# Mutating a minibinder against a Mobiluncus substrate-binding protein

The target was a substrate-binding domain-containing protein from uncultured Mobiluncus sp., possibly just one domain of it.

Target: MWGRRHIAIIGGDETYTAATDRTKGALEALSKLGIEPAGPIRYDKWDEGWGRAATRLLLDQGVKFDAVVCQNNQLARGCIDVLKQQGLRIPDDVAVIGHDNWSLLTSSSRPALTSIDNETETIGRCAARF

Starting binder: SEQRREAIRKMAEDLQEQEREFRQSIEERVQKELEENPNDEEKRRKFFQDAQQEVNRFQTYLFGQRIIILVLSH

Predicted complex (target, then binder):
Amino acid sequence: MWGRRHIAIIGGDETYTAATDRTKGALEALSKLGIEPAGPIRYDKWDEGWGRAATRLLLDQGVKFDAVVCQNNQLARGCIDVLKQQGLRIPDDVAVIGHDNWSLLTSSSRPALTSIDNETETIGRCAARF
Amino acid sequence: SEQRREAIRKMAEDLQEQEREFRQSIEERVQKELEENPNDEEKRRKFFQDAQQEVNRFQTYLFGQRIIILVLSH
Repeated sequence: MWGRRHIAIIGGDETYTAATDRTKGALEALSKLGIEPAGPIRYDKWDEGWGRAATRLLLDQGVKFDAVVCQNNQLARGCIDVLKQQGLRIPDDVAVIGHDNWSLLTSSSRPALTSIDNETETIGRCAARF
Repeated sequence: SEQRREAIRKMAEDLQEQEREFRQSIEERVQKELEENPNDEEKRRKFFQDAQQEVNRFQTYLFGQRIIILVLSH
């Protein structure tokens, strides 16, 4: 049997293709493992404040989850803040993963892939151990 | 079991390598296009649109794979 079974998903702004694509990818991955997402998938801004609010909604509705998949790292930071305030250990009680947003910068001189979430190191350590 | 944890660790390592290889590949291709076609703005714009779509598809793939690893791990 698999390690984590109750996976909640917190989405960013659904008017962006990134949000709808990541939801589709997440649902495909979970479906391959026979898992439905825990609770409804909610969408709002790509920031920590929404990460906090969405996590509070999950807790207030009594959704059971042992992991939260956040569509970017800012959402994950907000999620972690709320879970820690509830006394939950991460990842021991709840794992939280985020996602780097890559953008391909075009300049007159040199392109580069740029991560726009500067605090990804902390969020990466809070993901499930391997 | 230890064998299971090692298999999951290998999956994560393989994914990190795929990410590194993709990043290097896309950056090299973009740099080459800028060097070879510095004055063809229309060709550059189309190339970058296509490249950004490729990046977006790869990021979606990474997100799904990380979820699989998360579910399989303890």

All structures and mutation effects here came from computational prediction, not from measurement.

## G64->Q and L70->F

On the binder's second helix, G64 only grazed target G25 and A29, while L70 packed against target A67 and I97. The pair was predicted to strengthen binding and became the running best. Q64 hydrogen-bonded to target E28 and the G25 backbone, and F70 added target A95 to its contacts. Either the polar links or the larger hydrophobic surface could have helped.

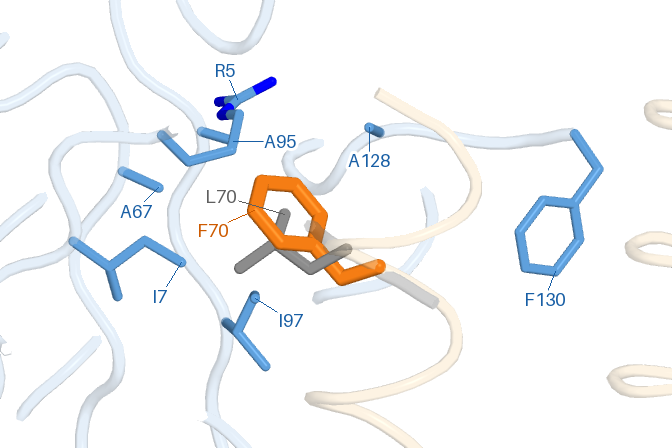
L70->F near target A67, A95 and I97, with the old side chain gray, the new one orange and target residues blue. Only one of the repeated predictions is pictured each time, with dashes for its possible hydrogen bonds; the text counts only contacts that most of the models share.

## I26->S and F58->L

Binder I26, in the first helix, rested on target L113, and F58, in the second, on target W102. This variant was predicted to bind far worse and was dropped. S26 hardly reached the target and L58 kept no steady contact, so the smaller side chains probably left this hydrophobic patch poorly covered.

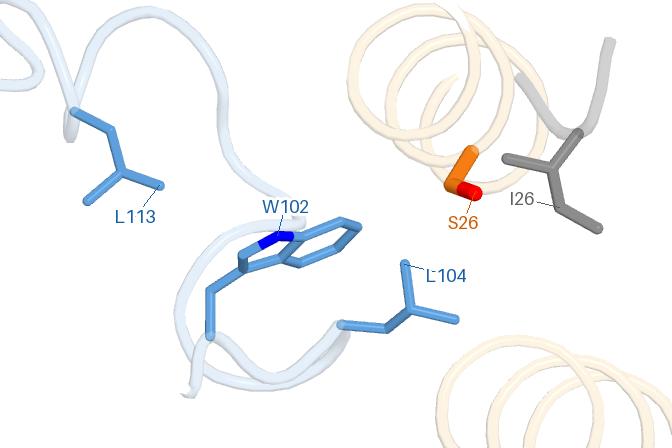
I26->S beside target W102, L104 and L113.

## F22->L, E27->D and Q59->R

Binder F22 packed on target W102 and L113, E27 hydrogen-bonded to the L113 backbone, and Q59 bonded to target H99, D100 and W102. Changing all three was predicted to weaken binding, so none was kept. The binder adopted a different pose, with no new residue in steady contact. Losing Q59's hydrogen bonds was one plausible cause.

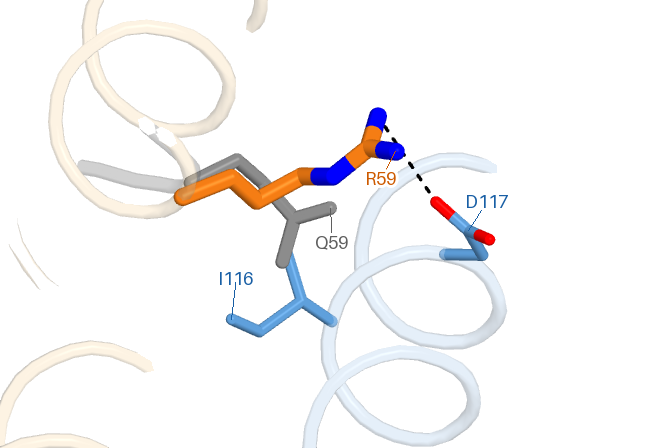
Q59->R near target I116 and D117, with the old binder laid onto the new pose.

## V30->I, F48->L and F63->L

Binder V30 touched target L104 and P111, F48 touched target T106, and F63 lay against target R22, V69, C70, Q71 and H99. Together these mutations were predicted to boost binding, and all entered the running best. I30 packed on target L104, L48 brushed it, and L63 met target A26, V69 and H99. Binder R23 also gained a salt bridge to target D100. Leucine may have fitted more easily at 63, but its effect was not isolated.

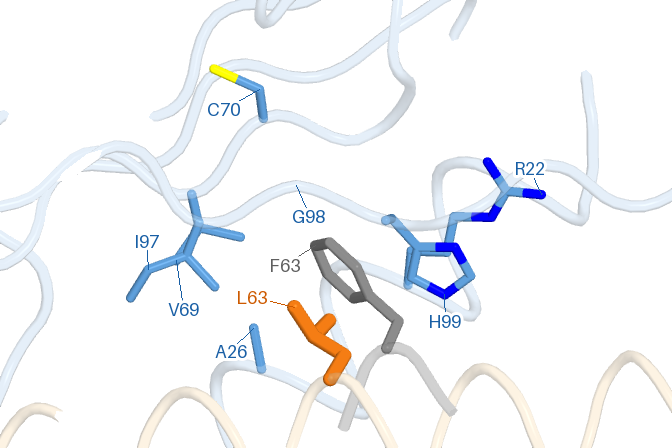
F63->L among target R22, A26, V69 and H99.

## E27->G, A51->D and F70->L

Binder E27 packed on target L113, A51 skimmed target L104, and F70 sat among target R5, I7, D66, A67, A95 and I97. Predicted binding was essentially unchanged, and the running best stood. G27 lost contact, D51 stayed marginal, and L70 packed on target R4, I97 and F130. Neither glutamate at 27 nor a ring at 70 seemed essential.

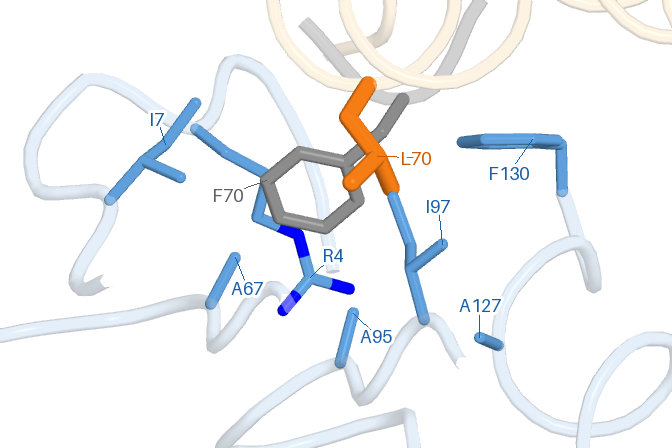
F70->L near target R4, I97 and F130.

## Q64->G, F70->L and H74->N

Binder Q64 bonded to target G25 and E28, F70 covered the strands around target A95, and the terminal H74 leaned on target R5. The combination was predicted to diminish binding sharply and was discarded. G64 lost the hydrogen bonds, L70 packed on target R4, A67 and I97, and N74 just brushed target G3. Since L70 had been tolerated before, suspicion fell on 64 or 74.

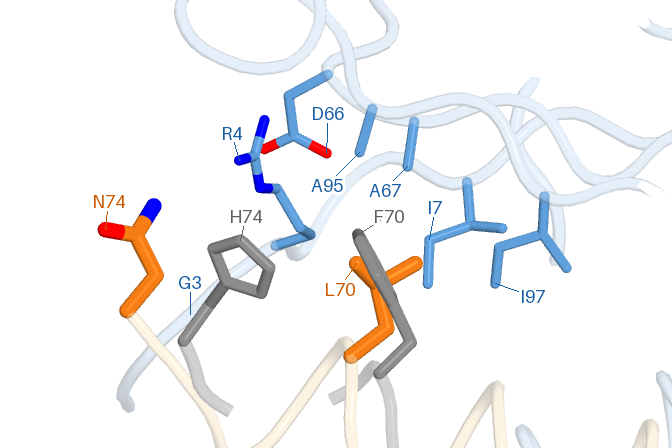
F70->L and H74->N near target G3, R4, A67 and I97.

## A12->G, L34->T and A51->L

Binder A12 touched target A128, L34 packed on target P111, and A51 lay at the edge of target L104. The variant was predicted to bind about equally well and was not adopted. G12 lost contact and T34 nearly did, while L51 packed on L104. These changes may have been minor or offset each other.

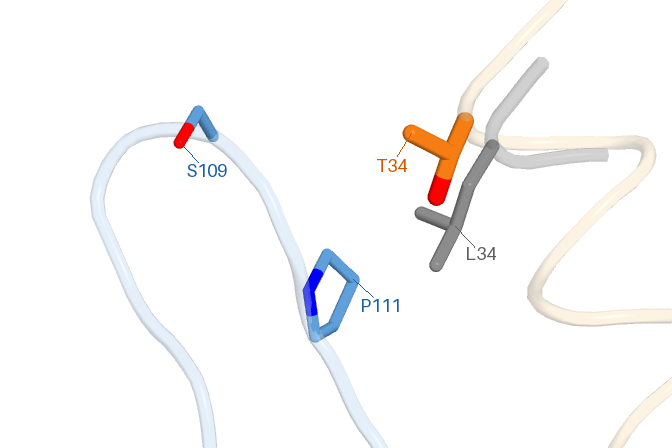
L34->T beside target S109 and P111.

## R9->F and L34->F

In the first helix, binder R9 scarcely reached target F130, and L34 rested on target P111. No real change in binding was predicted, leaving the running best in place. F9 found no steady partner and F34 simply retained P111, so the rings apparently added little useful packing.

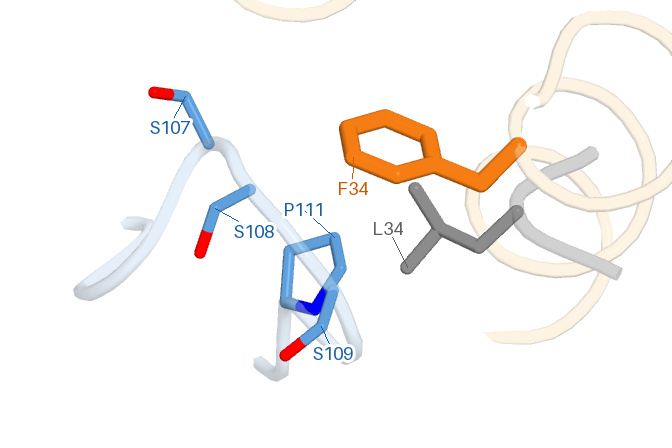
L34->F beside target S107, S108, S109 and P111.

## I8->R and L34->F

Binder I8 packed against target F130, and L34 against target P111. Predicted binding again held level, and neither mutation was kept. R8 still lay on F130, perhaps through its aliphatic stem, while F34 had no steady contact this time. The P111 contact looked dispensable.

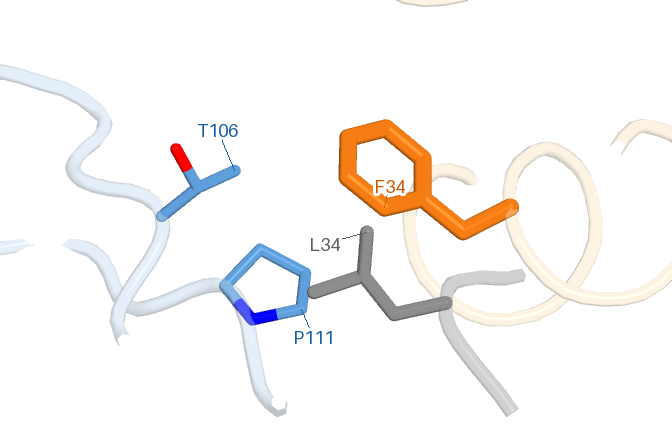
L34->F near target T106 and P111.

## Q64->N and I69->F

Binder Q64 packed on target G25 and A29 and hydrogen-bonded to G25 and E28, whereas I69 had no steady contact. The pair was predicted to weaken binding greatly and was rejected. The pose shifted, N64 retained only packing on G25, and F69 found no partner. Asparagine, one carbon shorter than glutamine, probably could not span the gap, though F69 might also have contributed.

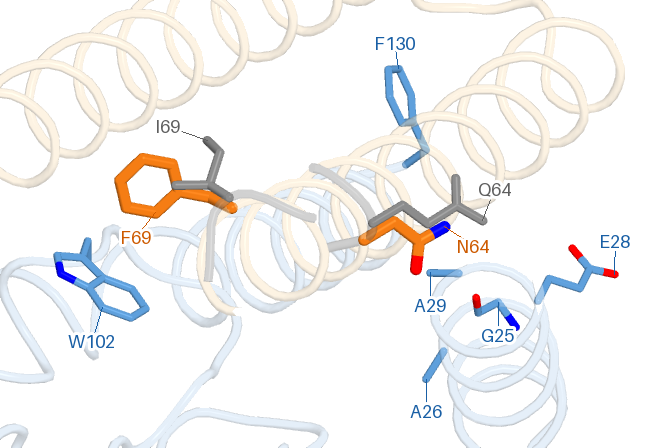
Q64->N and I69->F, shown with target G25, E28, A29 and W102.

## Q52->F and Q64->T

Binder Q52 hydrogen-bonded to the backbone of target W102 and L104, while Q64 held target G25 and E28. This variant was predicted to bind worse, so both glutamines stayed. In a shifted pose, F52 packed on target T120 and T64 only skimmed the helix around target G25. The new packing apparently could not replace the lost hydrogen bonds.

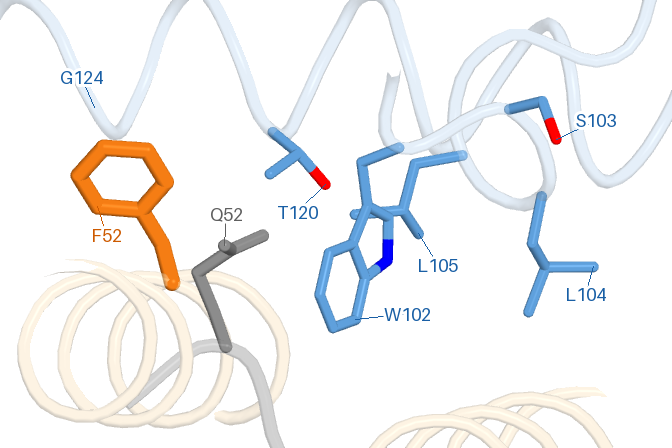
Q52->F with target W102, L104 and T120.

## I68->V and F70->Y

Binder I68 grazed target L33, and F70 packed on the patch containing target I7, A67 and A95. The mutations were predicted to leave binding much as it was and were not carried forward. The pose shifted, V68 remained peripheral, and Y70 kept similar packing while hydrogen-bonding to target D66. Such exposed bonds compete with water, which might explain the lack of gain.

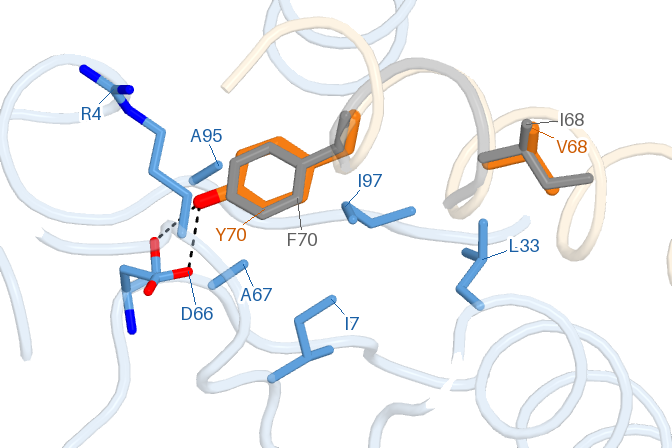
F70->Y and I68->V near target I7, L33, D66 and A95.

## E19->G, A51->P and F70->Y

Binder E19 sat near the like-charged target D100, A51 grazed target L104, and F70 occupied its hydrophobic patch. The set was predicted to diminish binding and was dropped. G19 had no steady contact, P51 remained marginal, and Y70 again bonded to target D66. With tyrosine tolerated earlier, the likelier cause was glycine or proline destabilizing a helix.

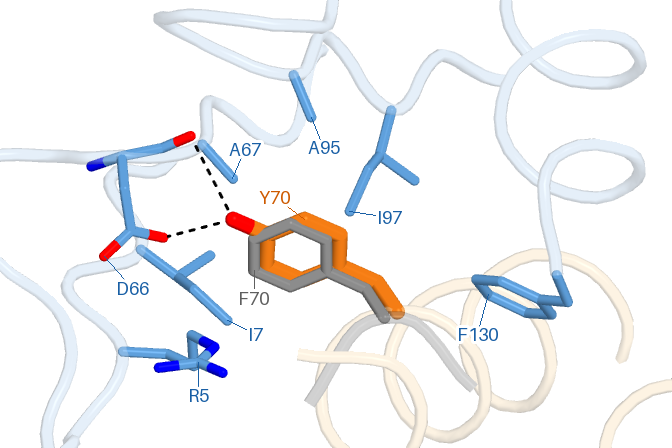
F70->Y among target R5, I7, D66, A95 and I97.

## T60->I and V71->A

In the second helix, binder T60 barely reached target G25 and H99, while V71 packed on target R5, L33 and I35. This pair was predicted to strengthen binding greatly and became the running best. I60 packed on target R22, A71 kept only L33, and binder E19 gained a salt bridge to target R125. Isoleucine may have suited arginine's nonpolar stem, while alanine may have let the helix settle more comfortably.

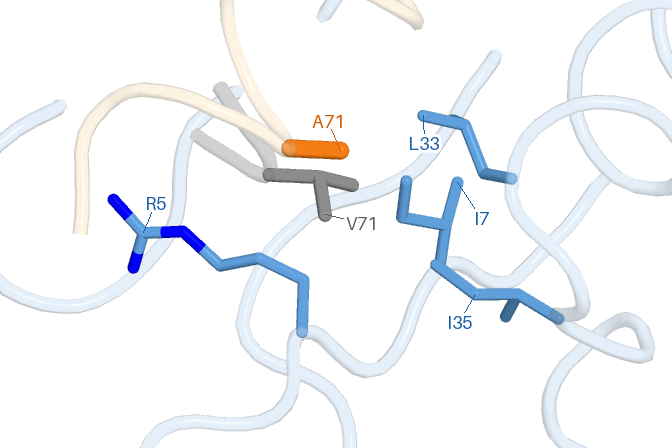
V71->A near target R5, I7, L33 and I35.

## Q52->E and A71->V

Binder Q52 bonded to the backbone of target W102 and L104, and A71 touched target L33. The variant was predicted to bind worse and was set aside. E52 merely packed on target L105, while V71 contacted target W2, R5, L33 and I35. Glutamate cannot normally donate hydrogen bonds to backbone carbonyls, a plausible cause, although valine could also have crowded its site.

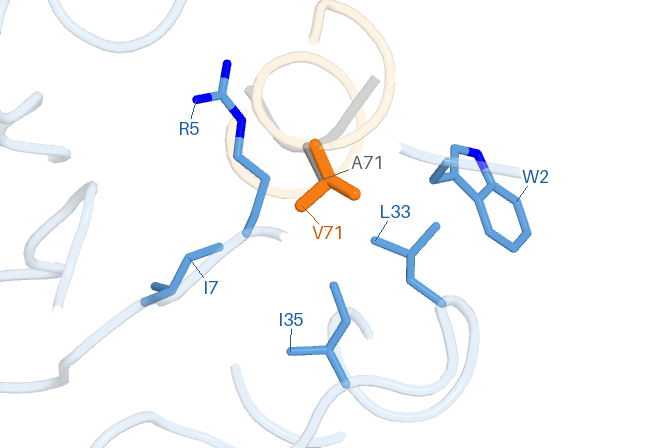
A71->V beside target W2, R5, L33 and I35.

## Q64->A and F70->I

Binder Q64 still bonded to target G25 and E28, and F70 packed on target R5, I7, D66, A67 and A95. The mutations were predicted to diminish binding severely, and neither was kept. A64 barely reached the target, and I70 packed on target R4, A95, I97 and C126. Losing Q64's hydrogen bonds again seemed a likely cause, though I70 was never tested separately.

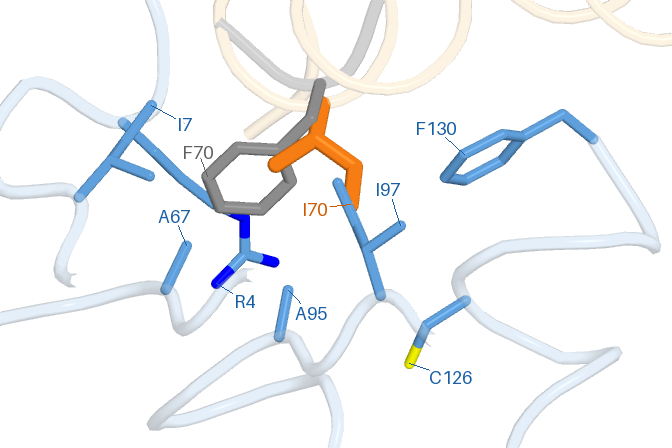
F70->I near target R4, A95, I97 and C126.

## What the predictions favored

The best design carried V30->I, F48->L, T60->I, F63->L, G64->Q, L70->F and V71->A, and was predicted to bind far better than the starting binder.

Final binder: SEQRREAIRKMAEDLQEQEREFRQSIEERIQKELEENPNDEEKRRKFLQDAQQEVNRFQIYLLQQRIIIFALSH

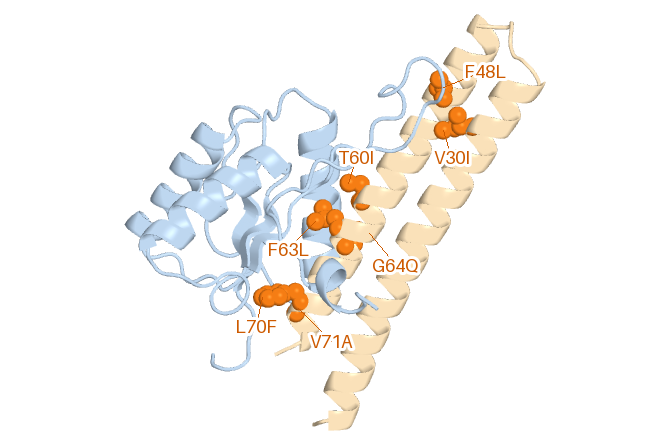
The final complex, with the target pale blue, the binder pale orange and the changed side chains as orange spheres.

The predictions most consistently favored glutamine at binder position 64, long enough to hydrogen-bond to target G25 and E28. Every variant replacing it was predicted to bind worse, although each carried other mutations. The models also favored keeping Q52 and Q59 against the backbone of the target's D100 to L104 loop, with bulky hydrophobic residues at 22, 26 and 58 around target W102 and L113.

Along the second helix, the preferred combination was I60 and L63 against target R22, the unchanged I67 against target A26, A29, L30 and V69, and a small A71 beside target L33. Position 70 suited a large hydrophobic side chain over the target's strands, with leucine or tyrosine apparently tolerated in place of phenylalanine. Binder positions 8, 9, 12 and 34 seemed permissive.

The predictions argued against replacing the hydrogen-bonding glutamines, shrinking the side chains around target W102, and putting proline within a helix.